User: Which surface of this helix-turn-helix domain-containing protein from Pseudomonadota does the nanobody cover?

Target: MKIRLHRPEDLGPLVRATRKQQGMRQDYAAEGIGVSENFLAKVERGGGTVQWEKLFTVLTELGLHVVIDVPDAVMASVESKTGTKLRRRQPYKSRTHGIDT

Starting nanobody: QVQLQESGGGLVQAGGSLRLSCAASGTVFIILNSGWYRQAPGKEREFVATIFENGRTVYADSVKGRFTISRDNAKNTVYLQMNSLKPEDTAVYYCAVLFIDSGEYGYSKYYWGQGTQVTVSS

Predicted starting complex, target first:
Amino acid sequence: MKIRLHRPEDLGPLVRATRKQQGMRQDYAAEGIGVSENFLAKVERGGGTVQWEKLFTVLTELGLHVVIDVPDAVMASVESKTGTKLRRRQPYKSRTHGIDT
Amino acid sequence: QVQLQESGGGLVQAGGSLRLSCAASGTVFIILNSGWYRQAPGKEREFVATIFENGRTVYADSVKGRFTISRDNAKNTVYLQMNSLKPEDTAVYYCAVLFIDSGEYGYSKYYWGQGTQVTVSS
């Protein structure tokens, strides 16, 4: 299910509920994710000043993933300036084609 | 569609060992974490152990040192080695797997197994 987010307090309850659905105490989850319990607690209560790398680690390890709806013109501009074609998410193993292009 | 198949439960005497297996079948792209939970009659389901995609393992205090979770990524199987079993370990044990589904915007899904009974007699 997708949820529209506008501020940190929209995300915090989702992180907490996801952890609780998995049956993990906050300290167990923090240990497994590789962040401090204090950091995870701050995320769960919607703290506005958190390290981005740790936040994304928490989200990824709990199975909350962020999708950004980006206008096509923006994507084309970014790919042109970086010389990199940004990929859609794909499984590691499951390559379809695109071999010898 | 992912299906989880648990095995290895049964009746064992206190001090004994069992090894539970949970095999994920179907199309599985990325497993983020997988773990074991248990529920005794009249009690809430409780966390036992989880292995995360990054390889970290976490155990509930009640099983730490006696249980070992491990994973075979080639077989999409998670294991729970249960040693020094006690009567209070008696419960239905559930496997749970969190994975990222395929698709343009891939979704995370959390699947539960059907459960396997572990009974530890005195």

Expert: It covers the target's mostly helical stretch from Gln22 to Gly34, a neighboring patch from Glu61 to Val67, and residues around Arg88. Framework and CDR2 residues lie over the first region, while CDR3 reaches the other two. Numbering is sequential along each chain, without an antibody scheme. All structures and effects here come from a prediction model, so real binding may differ.

User: Starting with that nanobody as the current lead, does Asn54Phe + Ser102Pro leave its affinity intact?

Expert: Yes, predicted affinity is intact. Asn54 in CDR2 only grazes the target's Gly32, Ile33 and Glu61, and phenylalanine grazes just Glu61. In CDR3, serine and proline alike brush the target's Pro91. Both positions seem peripheral.

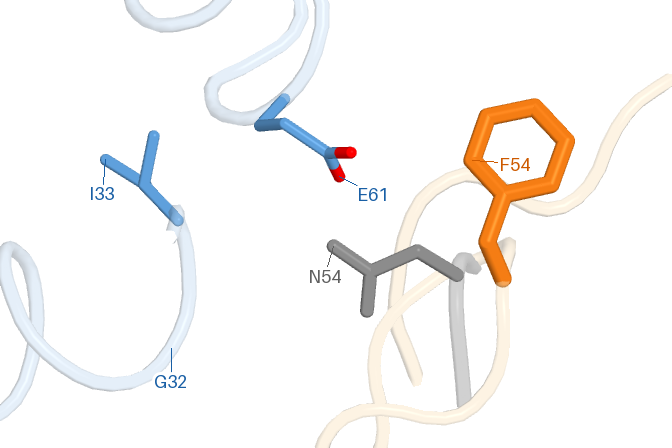
Asn54Phe near the target's Gly32, Ile33 and Glu61, with the old side chain gray, the new one orange and target residues blue. Dashes in these pictures mark polar contacts in a single prediction; only those that persist from model to model count as bonds in the text.

User: Suppose Phe29Asn + Ile100Asn comes next. What happens to binding?

Expert: Predicted binding stays put. Position 29 in CDR1 stops packing on the target's Ser94, while Asn100 in CDR3 gains a hydrogen bond to the target's His65. The pose shifts, and the binder's Asn33 loses its bond to the target's Glu61 backbone, so gains and losses may cancel.

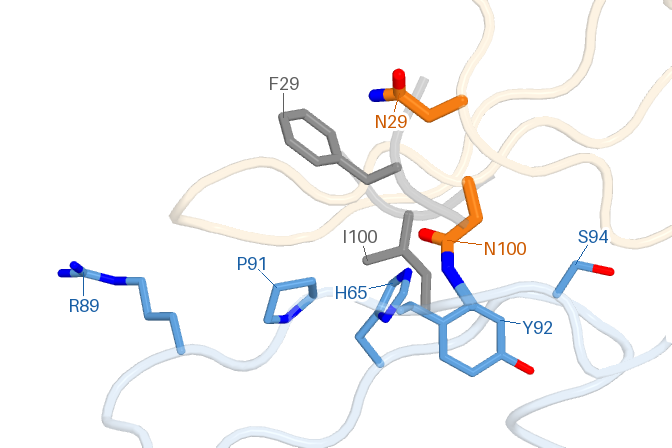
Ile100Asn and Phe29Asn with the target's His65, Arg89, Tyr92 and Ser94.

User: After Phe29Asp + Ser108Asp, does the nanobody bind more or less avidly?

Expert: Less avidly, the model suggests, and it finds no reliable pose. Ser108 in CDR3 normally sits against the target's Gly63, hydrogen bonding to its backbone and to His65. Aspartate is charged and cannot donate a bond as that hydroxyl does, a plausible cause, though Phe29Asp may contribute.

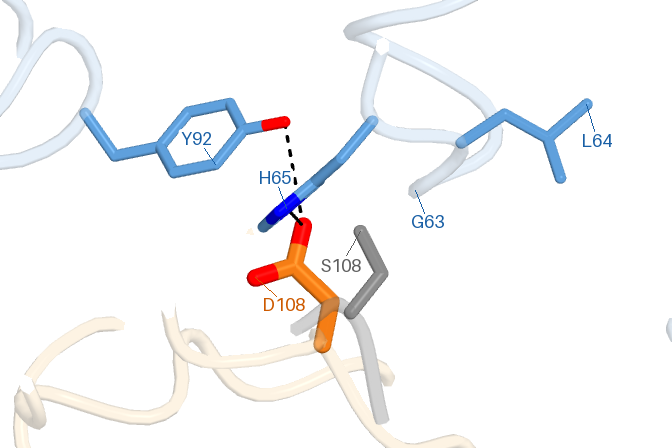
Ser108Asp beside the target's Gly63, Leu64 and His65.

User: If Phe29Leu + Leu32Val were the only difference from the current lead, would binding remain the same?

Expert: Yes, it is expected to. Leu29 has no lasting contact, while Val32, also in CDR1, settles against the target's Glu61 and Gly63. In the shifted pose, CDR2 gains contacts with Glu61, but CDR3 loses packing on the target's Leu62 and Gly63.

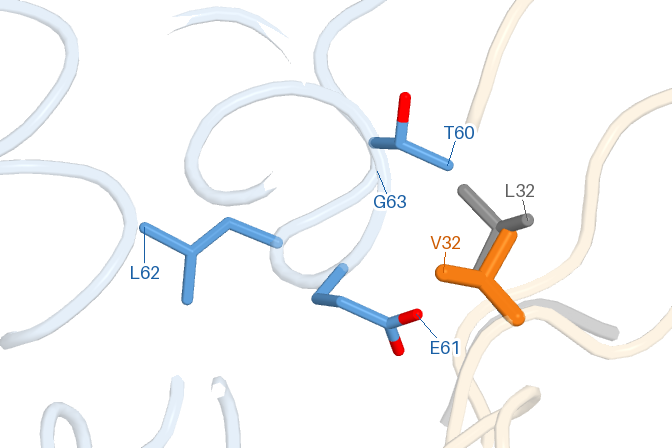
Leu32Val near the target's Thr60, Glu61 and Gly63.

User: Does Lys109Glu tend to improve or spoil binding?

Expert: Neither, by prediction. The pose moves, but this CDR3 position keeps no consistent target contact with either charge, which probably explains the indifference.

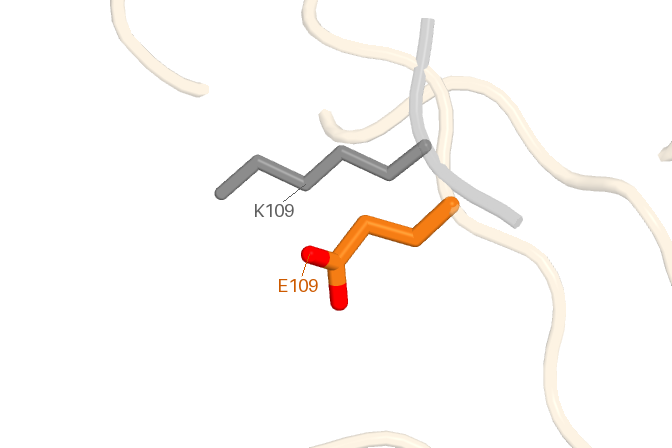
Lys109Glu, with no target residue close enough to draw.

User: Does affinity survive Phe52Thr + Tyr105Leu?

Expert: No, predicted affinity drops, and the pose becomes uncertain. Phe52 in CDR2 rests on the target's Met24, Gly32 and Glu61, and Tyr105 in CDR3 on its Val67. Smaller side chains may leave these surfaces uncovered, but this step cannot separate the two mutations.

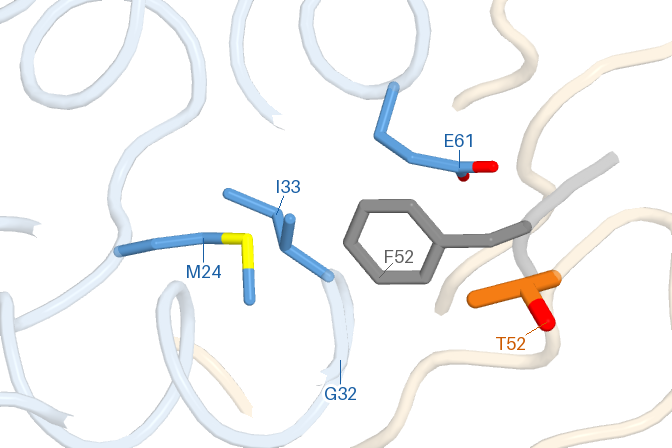
Phe52Thr with the target's Met24, Gly32, Ile33 and Glu61.

User: What happens to binding with Phe29Ser + Tyr59Phe?

Expert: Modelled binding holds steady. Ser29 gives up the target's Ser94 and skims Tyr92 and Lys93, while the binder's Ile100 gains packing on that tyrosine. Position 59 hardly reaches the target's Tyr28, with or without its hydroxyl. The ring at 29 looks dispensable.

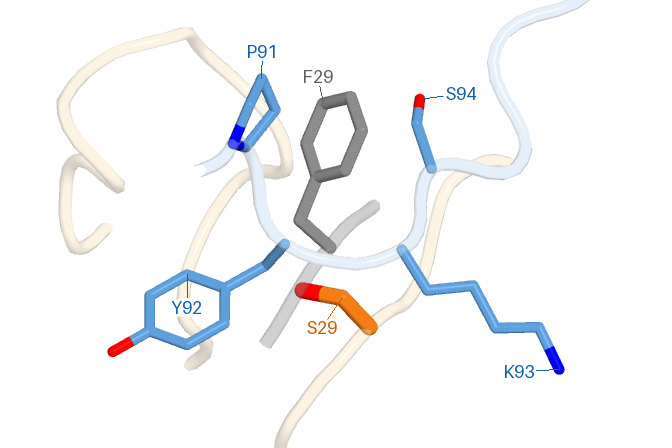
Phe29Ser near the target's Tyr92, Lys93 and Ser94.

User: Is binding tighter or looser after Phe29Arg + Ser108Asp?

Expert: Looser, the model suggests, with no dependable pose. Since position 29 tolerates asparagine, leucine and serine, suspicion falls on disturbing Ser108's bonds to the target's Gly63 and His65.

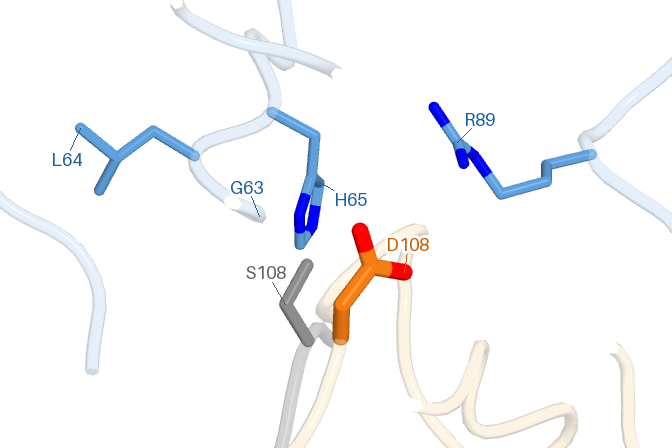
Ser108Asp, laid onto the earlier design's pose, near the target's Gly63, His65 and Arg89.

User: Would binding remain the same with Asn33His + Glu104Phe?

Expert: No, it is predicted to increase, and this becomes the current lead. Asn33 in CDR1 bonds to the target's Glu61 backbone, whereas histidine bonds to its Gln22 and packs on Gln22 and Met24. The binder's Tyr110 also gains a bond to the Gln22 backbone. In CDR3, Phe104 gives up a salt bridge with the target's Arg88 and only brushes Arg89. A firmer hold around Gln22 may explain the gain, though neither mutation is tested alone.

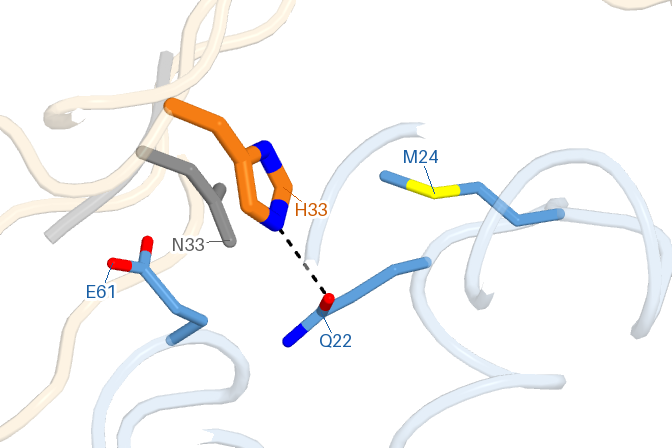
Asn33His with the target's Gln22, Met24 and Glu61.

User: Does Glu53Leu help or hurt binding?

Expert: It seems to do neither in the model. In the current lead, Glu53 in CDR2 lies near the target's like-charged Glu61 but forms a salt bridge with its Arg95. Leucine removes both the repulsion and the attraction, which may balance out.

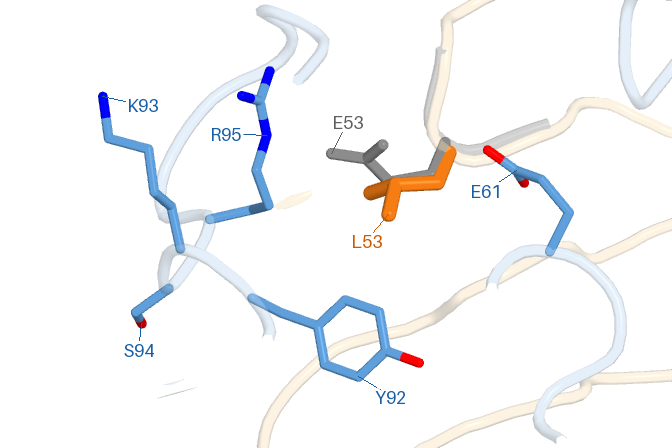
Glu53Leu near the target's Glu61, Tyr92 and Arg95.

User: Does Val58Glu + Ser108Asp leave affinity intact?

Expert: No, predicted affinity falls sharply, and no convincing pose emerges. Val58 in CDR2 packs on the target's Tyr28 and Glu31, so glutamate could put one negative charge beside another. That may compound the suspected cost of Asp108 at the target's Gly63.

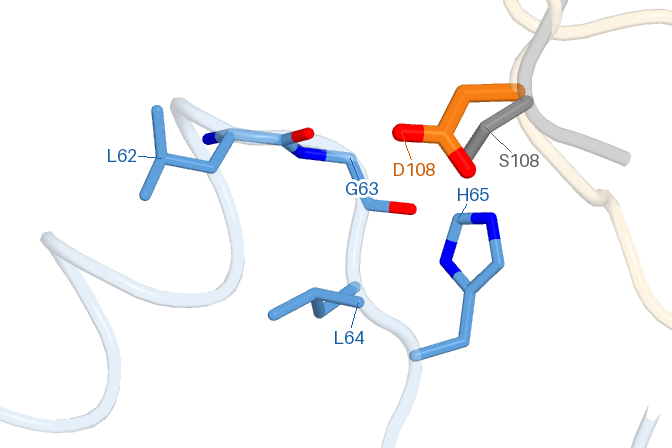
Ser108Asp, laid onto the earlier design's pose, beside the target's Leu62, Gly63 and His65.

User: Suppose the next step is Phe52Leu + Arg56Gly. What happens?

Expert: Computed binding stays put. Leu52 leaves the target's Met24 but covers Gly32, Ile33 and Glu61, while Gly56 loses the arginine's packing on Gly32 and Gly34. Nearby CDR2 residues gain contacts with Glu61 as the binder's His33 lets go of the target's Gln22. Leucine apparently offers enough hydrophobic surface here.

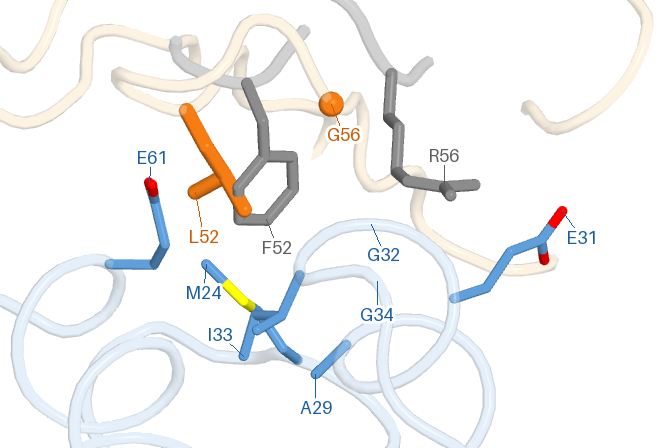
Phe52Leu and Arg56Gly with the target's Met24, Gly32, Ile33, Gly34 and Glu61.

User: After Glu53Tyr + Arg56Tyr, is binding more or less avid?

Expert: Less avid, by prediction. Tyr53 trades the salt bridge with the target's Arg95 for packing on Tyr92. Tyr56 bonds to the target's Glu31 and keeps Gly32 but loses Gly34. The pose shifts, and the binder's His33 no longer packs on the target's Gln22. Similar losses are tolerated in earlier steps, so the contacts do not clearly explain the decline.

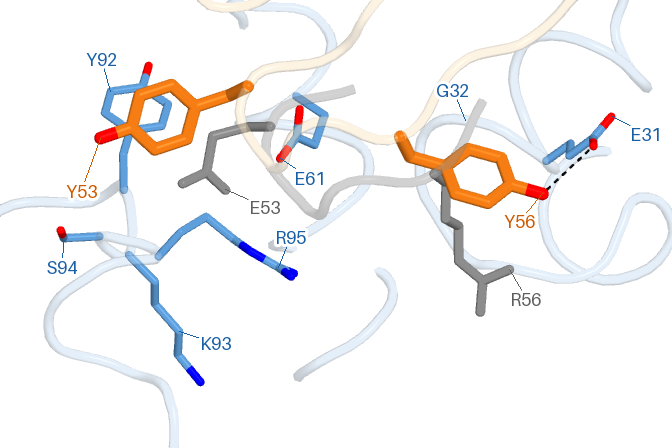
Glu53Tyr and Arg56Tyr with the target's Glu31, Gly32, Tyr92 and Arg95.

User: If Phe52Trp were the only change, would binding remain the same?

Expert: No, it is expected to increase, and Trp52 joins the current lead. Phenylalanine here covers the target's Met24 and Gly32, and tryptophan keeps both while adding Ile33 and Glu61. Glycine has no side chain, so the larger ring can probably lie close against the helix and bury more surface. This gain belongs to one mutation alone.

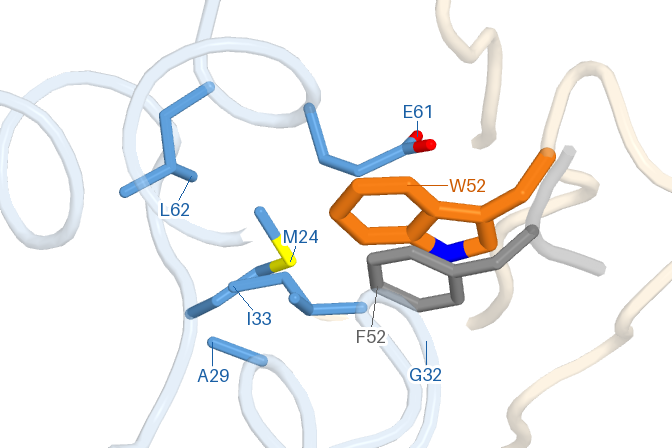
Phe52Trp against the target's Met24, Gly32, Ile33 and Glu61.

User: Does Ile100Thr + Tyr110Gln tend to improve or spoil binding?

Expert: It improves predicted binding, and both mutations enter the current lead. Thr100 exchanges packing on the target's Tyr92 for a hydrogen bond to His65. Gln110, also in CDR3, still packs on the target's Gln22 but loses the bond to its backbone. The new bond may help, yet Asn100 makes one too without a net gain, so the credit stays with the pair.

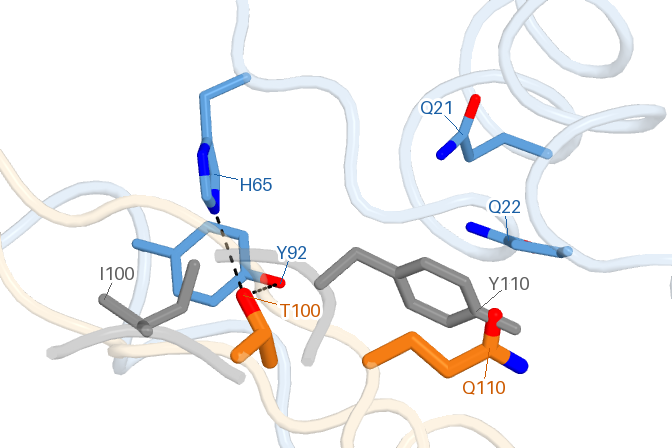
Tyr110Gln and Ile100Thr with the target's Gln21, Gln22, His65 and Tyr92.

User: Is affinity preserved with Glu53Arg + Tyr107Phe?

Expert: Yes, predicted affinity is about the same. Arg53 turns a like-charge encounter with the target's Glu61 into a salt bridge, and either ring at CDR3 position 107 just skims its His65. The bridge brings no evident benefit, perhaps because water competes for both charges.

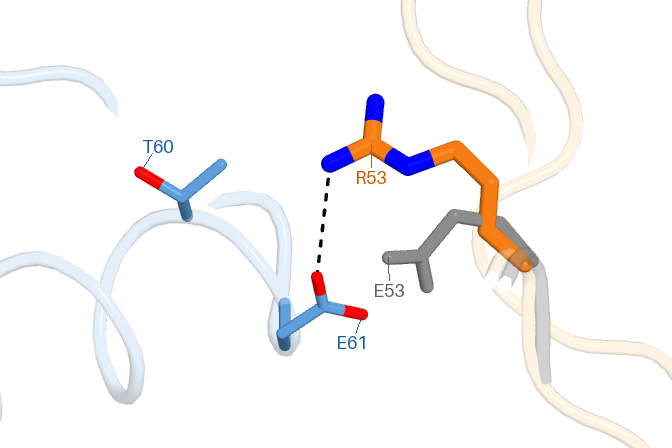
Glu53Arg, with the old binder laid onto the new pose, near the target's Thr60 and Glu61.

User: What happens to binding with Ser102Ile?

Expert: Modelled binding is essentially unchanged. Serine only grazes the target's Arg89 and Tyr92, and isoleucine finds no stable contact, so its hydrophobic surface apparently goes unused.

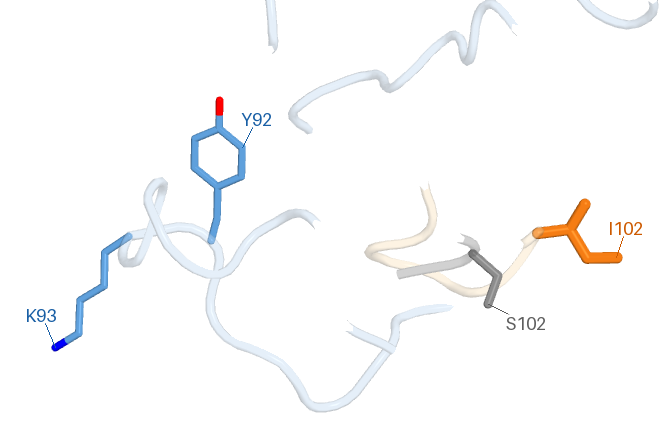
Ser102Ile near the target's Tyr92 and Lys93.

User: Which design comes out best overall?

Expert: The one carrying Asn33His + Phe52Trp + Ile100Thr + Glu104Phe + Tyr110Gln. It is predicted to bind far better than the starting nanobody, with moderate confidence in the interface.

Final nanobody: QVQLQESGGGLVQAGGSLRLSCAASGTVFIILHSGWYRQAPGKEREFVATIWENGRTVYADSVKGRFTISRDNAKNTVYLQMNSLKPEDTAVYYCAVLFTDSGFYGYSKQYWGQGTQVTVSS

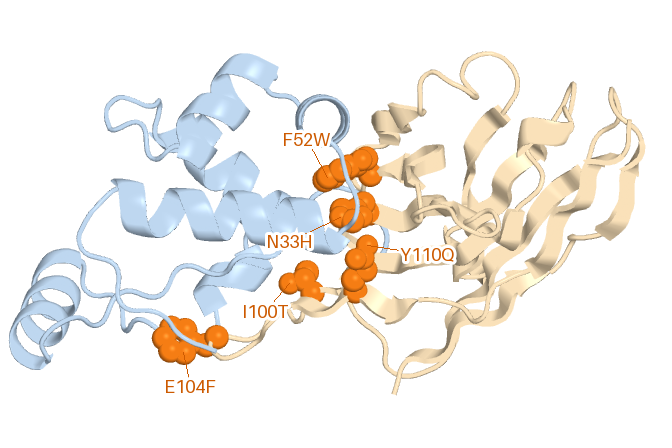
The final complex, with the target pale blue, the binder pale orange and side chains that differ from the start as orange spheres.

User: What does this target want from a binder?

Expert: The predictions most clearly favor a large aromatic at binder position 52, spanning the target's Met24, Gly32, Ile33 and Glu61. Beside it, the binder's Phe47, Val58 and Ala60 give nonpolar cover to the target's Tyr28. The target's Gln22 takes hydrogen bonds from the binder's His33 and Tyr37 and packing from Leu98 and Gln110.

In CDR3, the favored design has small hydroxyl side chains, Ser108 at the target's Gly63 backbone and Thr100 at its His65, while Phe104 ends up lying on the target's Arg88 and Arg89. His33, Thr100, Phe104 and Gln110 all arrive in pairs, so their individual worth is uncertain.

The predictions argue against aspartate at binder position 108, which accompanies a loss wherever it appears, and against the pairs Phe52Thr + Tyr105Leu and Glu53Tyr + Arg56Tyr. Glutamate at 58 is also suspect. Binder positions 29, 54, 102 and 109 offer little to gain in these steps, and a new salt bridge or hydrogen bond does not by itself ensure tighter predicted binding.